Side-chain swaps in a minibinder against an immunity protein 35 domain

The target is an immunity protein 35 domain-containing protein from Bacillales, and the sequence used here may be just one domain of it. Its binding site combines a largely hydrophobic helix face with a neighboring strand region and a short terminal loop.

Target sequence: MTRAEYENKIKELGIDLEELNIVIGRKTNVPFSTGCYFEGDNWILYNVDERQNFSIIERGNENQIFKFLYMITMGKIGR

Starting binder, 66 residues: MPLTPEEVELLMEFVEEILEGVEEEYRRRAKRDIEALLRKHERGEATFDDAIALIKAVREIRDASQ

A model of the two together, with the target as the first chain:
Amino acid sequence: MTRAEYENKIKELGIDLEELNIVIGRKTNVPFSTGCYFEGDNWILYNVDERQNFSIIERGNENQIFKFLYMITMGKIGR
Amino acid sequence: MPLTPEEVELLMEFVEEILEGVEEEYRRRAKRDIEALLRKHERGEATFDDAIALIKAVREIRDASQ
């Protein structure tokens, strides 16, 4: 799943990423955030806990990271 | 919200990609974490938070193996 495919699916489903604390394309320290950004040759998937501790979930290519982010997104809305 | 069987299959695929080429000793450590998640899943108790925790644990094991 590319970034564009992810964003199109989110738009089609009417999902509000800000409401889910999901941030695409940048790093943030907002508590409870889940996000991804591109650094070096990889996408970085991360989350921030209630104490603002930044934690990398994994590094990977665009398809791997956005596929997993999509799974997380669907879980947050309760499918 | 419990993980669906399809989500667990996707998670296992991602975990195997992380562990590709990792030594047997470290793979055995990761297997314990994987089995713990699968047991929670069998009880209908595995969540997305559990999936994220598993990915982080497996990544740390891979990094320690290098």

The target's helix presents F68, Y70, M71, I72, M74 and G75, with Q64 and K67 toward one end and the loop residues G78 and R79 beyond the other. Its strands contribute N47 and the stretch from S55 to E58. The binder meets this surface with its N-terminal loop and helices 1 and 3. Every structure here is a prediction, and effects on binding are computed from those models, not measured.

R62N, in the binder's helix 3, is computed to be unfavorable relative to the starting design. The arginine forms a salt bridge with target E58, whereas the mutant cannot be placed reliably on the target. Asparagine is short and neutral, so the loss of that charge pair is a likely cause.

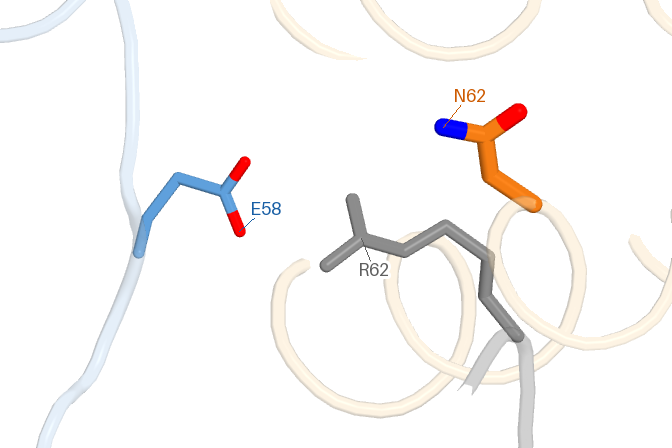
R62N beside target E58, with the old side chain in gray, the new one in orange and the target residue in blue. Here and below, any dashes link polar atoms that lie close in one sampled model; the description keeps to bonds found in a majority of the models.

In helix 1, E17L is also computed to be unfavorable. The glutamate hydrogen-bonds to target Q64, which a leucine side chain cannot do. That may be the cost, though the mutant's modelled complex is too uncertain to show it.

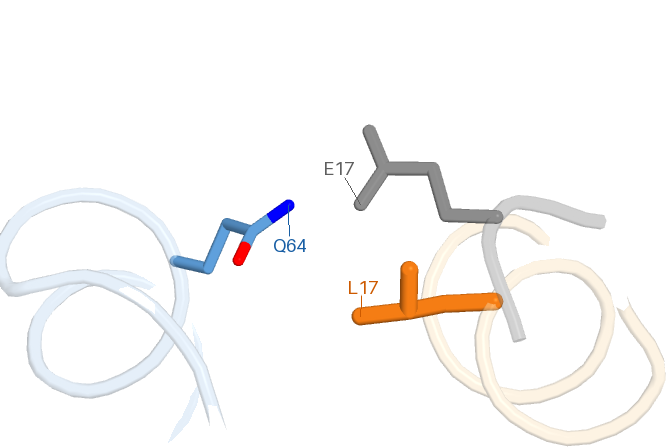
The E17L swap with target Q64.

The prediction for F14D, in the same helix, is unfavorable. The phenylalanine lies against target E58, Q64 and F68, and with aspartate no dependable binding arrangement emerges. A carboxylate is probably a poor neighbor for both the ring of F68 and the negative charge of E58.

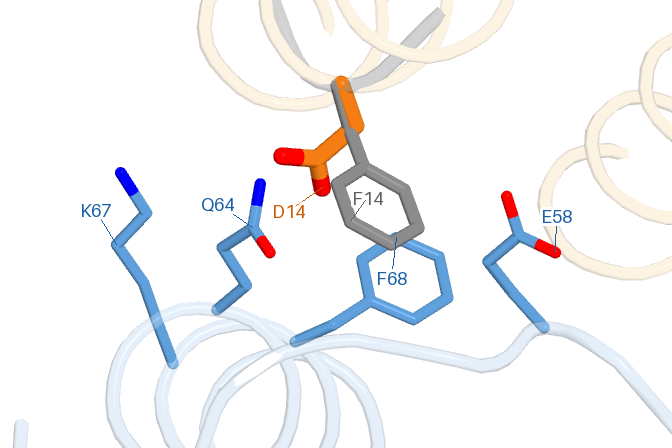
F14D laid onto the earlier design's pose, with target E58, Q64, K67 and F68.

M1R, at the binder's N-terminus, comes out unfavorable in the calculation. Methionine rests against target G78, while the arginine mutant has no well-defined docking position. So modest a starting contact does not really explain the result.

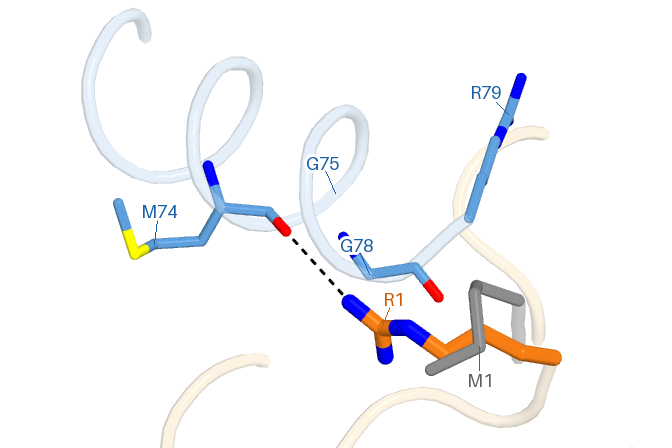
M1R near target M74, G75, G78 and R79.

The helix 1 mutant I18Y is computed to be unfavorable. Isoleucine touches target E58, and with tyrosine the binder's placement becomes doubtful. The larger ring may be hard to accommodate here.

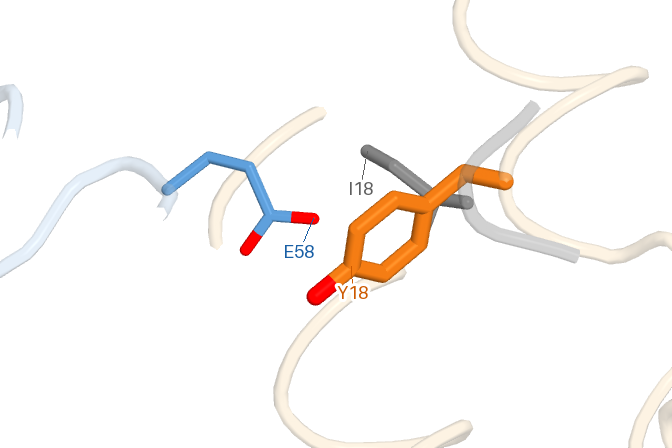
I18Y superimposed on the earlier design's pose, beside target E58.

For T4S, in the N-terminal loop, the computed effect is unfavorable. Threonine leans on target R79, and the serine mutant gives no trustworthy complex. Serine keeps the hydroxyl but lacks the methyl group, which perhaps helps the loop settle there. The starting sequence remains the best design so far.

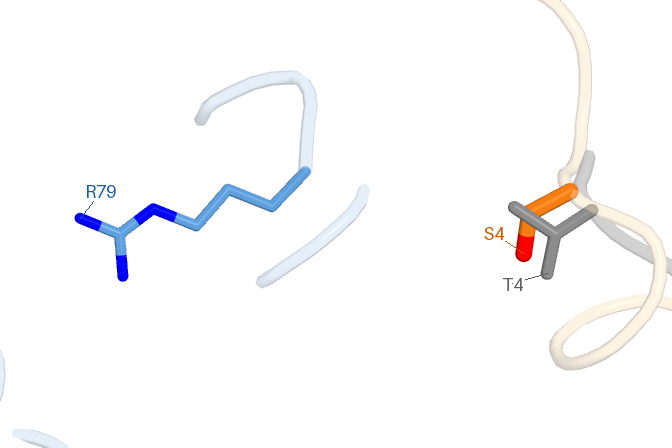
T4S next to target R79.

F48V, in helix 3, is computed to be strongly favorable. Phenylalanine contacts target M71, I72 and G75, and valine keeps I72 and G75. Helix 1 adjusts as well: binder E7 gains contact with target M74 and a hydrogen bond to the backbone of G75, and binder E17 trades its hydrogen bond to target Q64 for a salt bridge with K67. Binder L10 and I18 lose touch with target K67 and E58, respectively. The smaller hydrophobic side chain plausibly lets the binder seat better along the target helix. This mutant becomes the best design so far, and V48 is carried forward.

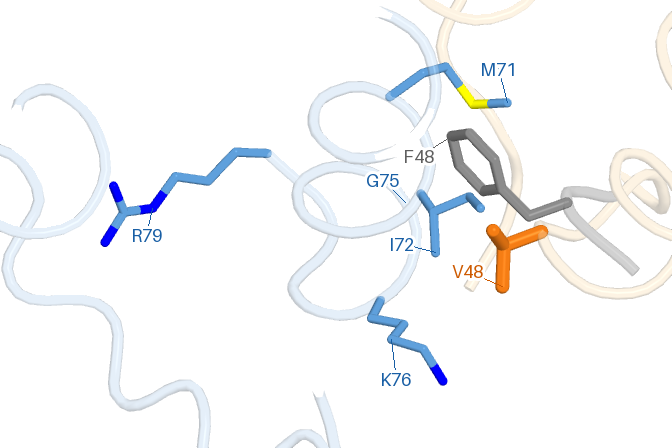
F48V with target M71, I72, G75, K76 and R79.

On that background, I55L in helix 3 is computed to be strongly unfavorable. Isoleucine spans target I57 and F68, linking strand and helix, but leucine reaches only F68. Binder E7 loses its new contacts with target M74 and G75, binder L10 slips from target M71 to K67, and binder E17 comes close to the like charge of target E58. Since the two side chains are isomers, shape appears to matter more than size.

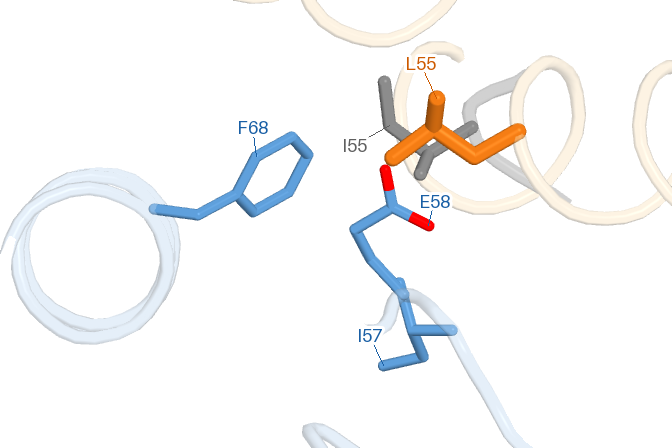
I55L among target I57, E58 and F68.

R62Y has a large unfavorable computed effect. The salt bridge to target E58 disappears, and tyrosine finds no lasting contact in its place. Binder R59 takes up a salt bridge with E58 but gives up its hydrogen bond to the backbone of target I56, and helix 1 loses some packing. Together with R62N, this suggests that the position needs a long, positively charged side chain.

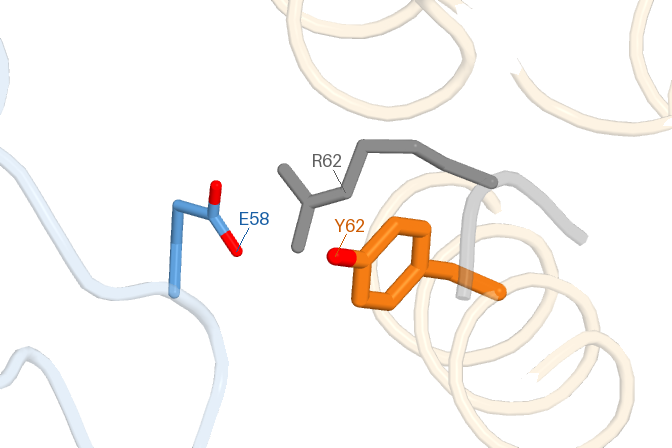
The R62Y swap opposite target E58.

The helix 3 swap A51L is computed to be markedly unfavorable. Alanine only grazes target F68 and M71, whereas leucine presses against M71. Binder F14 also gains contact with M71, but binder E7 loses it, binder L11 leaves target F68, and the salt bridge from binder E13 to target K67 breaks. The added bulk seems to gain local contact by disturbing helix 1.

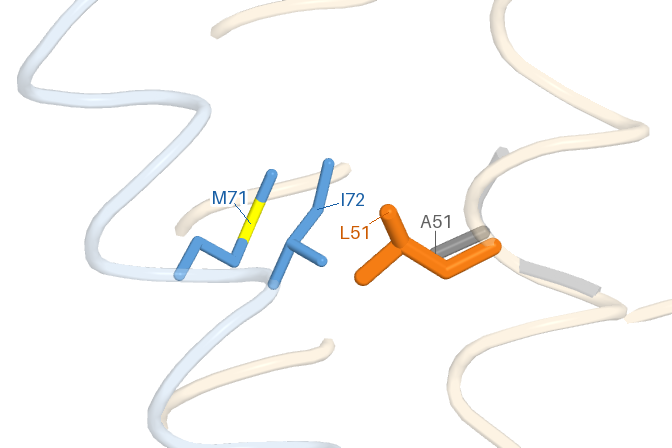
A51L with target M71 and I72.

For F14V, the computed change is strongly favorable. Where phenylalanine touches target E58, Q64 and F68, valine touches F68 alone. Its binder neighbors gain packing: L10 on target Y70, E17 on target K67 and I18 on target F68. In exchange, binder E7 loses target M71 and the hydrogen bond to G75, and binder L11 loses target F68. Read alongside F14D, this suggests that a smaller side chain helps helix 1 settle, provided it stays hydrophobic. The best design so far now carries F48V and F14V.

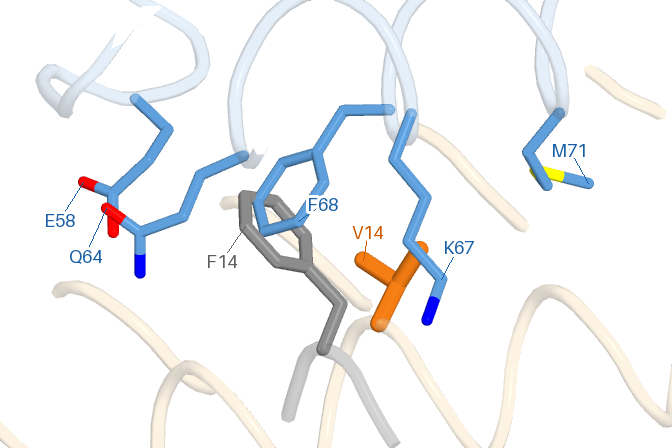
F14V with target E58, Q64, K67, F68 and M71.

Against this double mutant, I18M is computed to be unfavorable. Both side chains contact target F68, so the contacts do not explain the difference. Given the tyrosine result, the position may prefer a compact, branched residue.

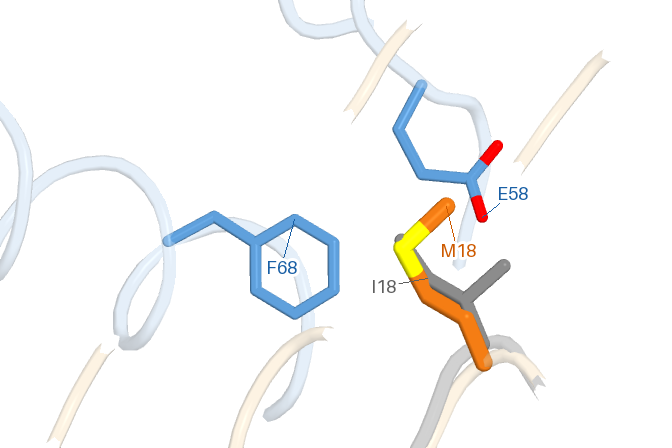
I18M beside target E58 and F68.

L10E, in helix 1, is predicted to be highly unfavorable. The leucine nestles against target K67, Y70 and M71, and the glutamate mutant cannot be docked with any certainty. Although a lysine is nearby, putting a charge against this mostly nonpolar patch probably costs more than a salt bridge could return.

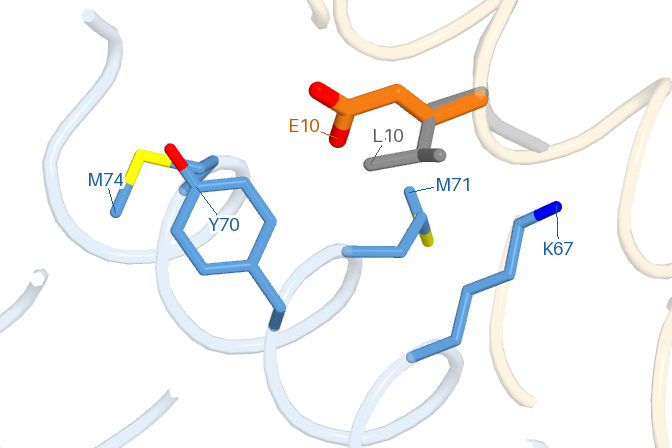
L10E laid onto the earlier design's pose, with target K67, Y70, M71 and M74.

In helix 3, K56N is computed to be unfavorable. Lysine hydrogen-bonds to target N47 and S55 while lying along I57, whereas asparagine merely brushes target F68 in a shifted pose. Binder M1, P2 and E7 gain interactions with target R79, but binder E7, L11 and V14 lose their packing on target M74, M71 and F68, respectively. The lysine's reach to the strands apparently helps hold the binder in register.

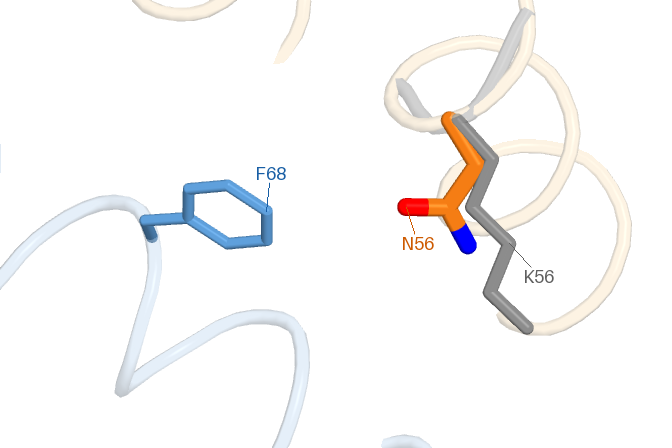
K56N with target F68, the old binder laid onto the new pose.

K56H gives a strongly unfavorable computed result. The lysine's contacts with target N47, S55 and I57 give way to a complex too uncertain to interpret. Like asparagine, histidine lacks a long flexible stem ending in a charged amine, which is probably what suits this spot.

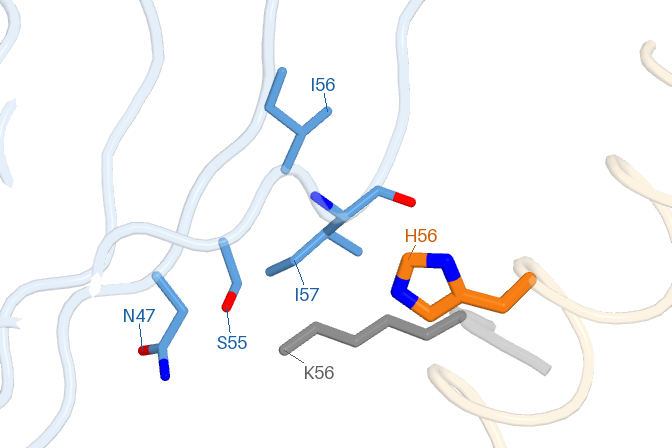
K56H near target N47, S55, I56 and I57.

The mutant L10H is computed to be strongly unfavorable. Leucine's seat on target K67, Y70 and M71 has no reliable counterpart in the mutant model. As with glutamate, a polar side chain seems a poor substitute for an aliphatic one on this patch.

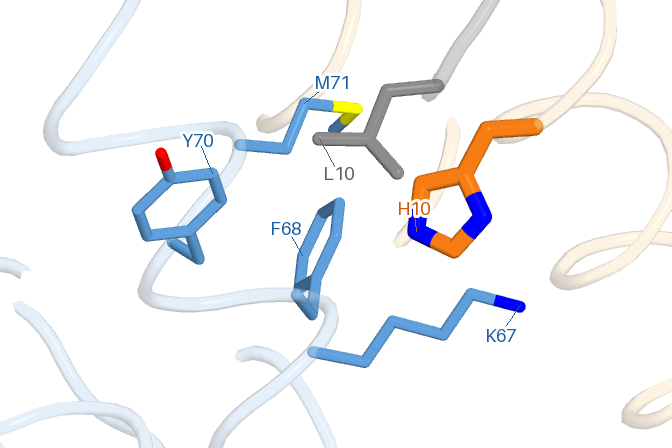
L10H with target K67, F68, Y70 and M71.

E7V, near the start of helix 1, is computed to be favorable. In the best design so far, the glutamate touches target M74 and hydrogen-bonds to the backbone of R79. Valine gives up that bond and sits against target M71, M74 and G75. A small hydrophobic group likely suits the hollow that a glycine leaves beside these methionines, and the swap is kept.

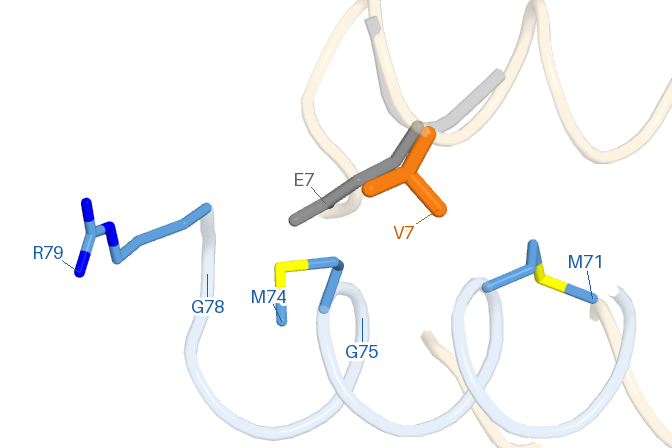
E7V with target M71, M74, G75, G78 and R79.

The best design overall combines E7V, F14V and F48V. It is computed to be far more favorable than the start, and its interface is predicted with confidence.

Final sequence: MPLTPEVVELLMEVVEEILEGVEEEYRRRAKRDIEALLRKHERGEATVDDAIALIKAVREIRDASQ

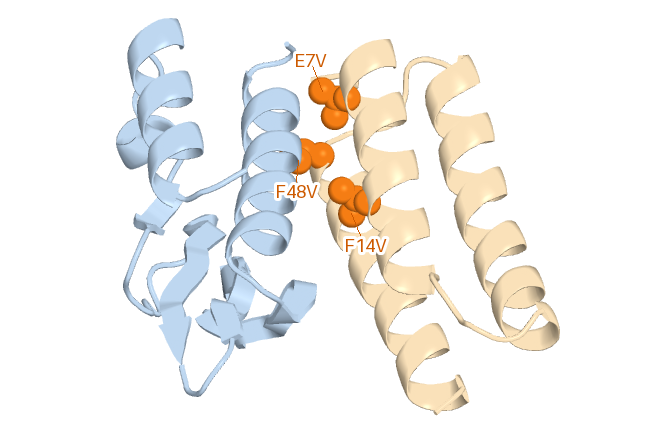
The whole final complex, with the target in pale blue, the binder in pale orange and the side chains that differ from the start as orange spheres.

Against the target's helix, the predictions favor compact aliphatic side chains on the binder: V7 on target M71, M74 and G75, L10 on target Y70 and M71, V14 and I18 on target F68, and V48 on target I72, G75 and K76, with a small alanine at binder position 51. Binder L11 and I52 add packing, and binder E13 joins E17 in pairing with target K67, though of these only E17 is tested by a swap. Against the strands, the predictions favor isoleucine at binder position 55 on target I57, along with long basic residues: binder K56 for target N47 and S55, and binder R62 for target E58. Binder R59, also untested, hydrogen-bonds to the strand backbone.

On the binder, the predictions argue against aromatic bulk at 14, 18 and 48, a larger residue at 51, polar or charged groups at 10, acids at 7 and 14, and trading away the charges at 17, 56 and 62. Even conservative swaps at 4, 18 and 55 are computed to be unfavorable, so this target appears to select for side-chain shape as well as chemistry.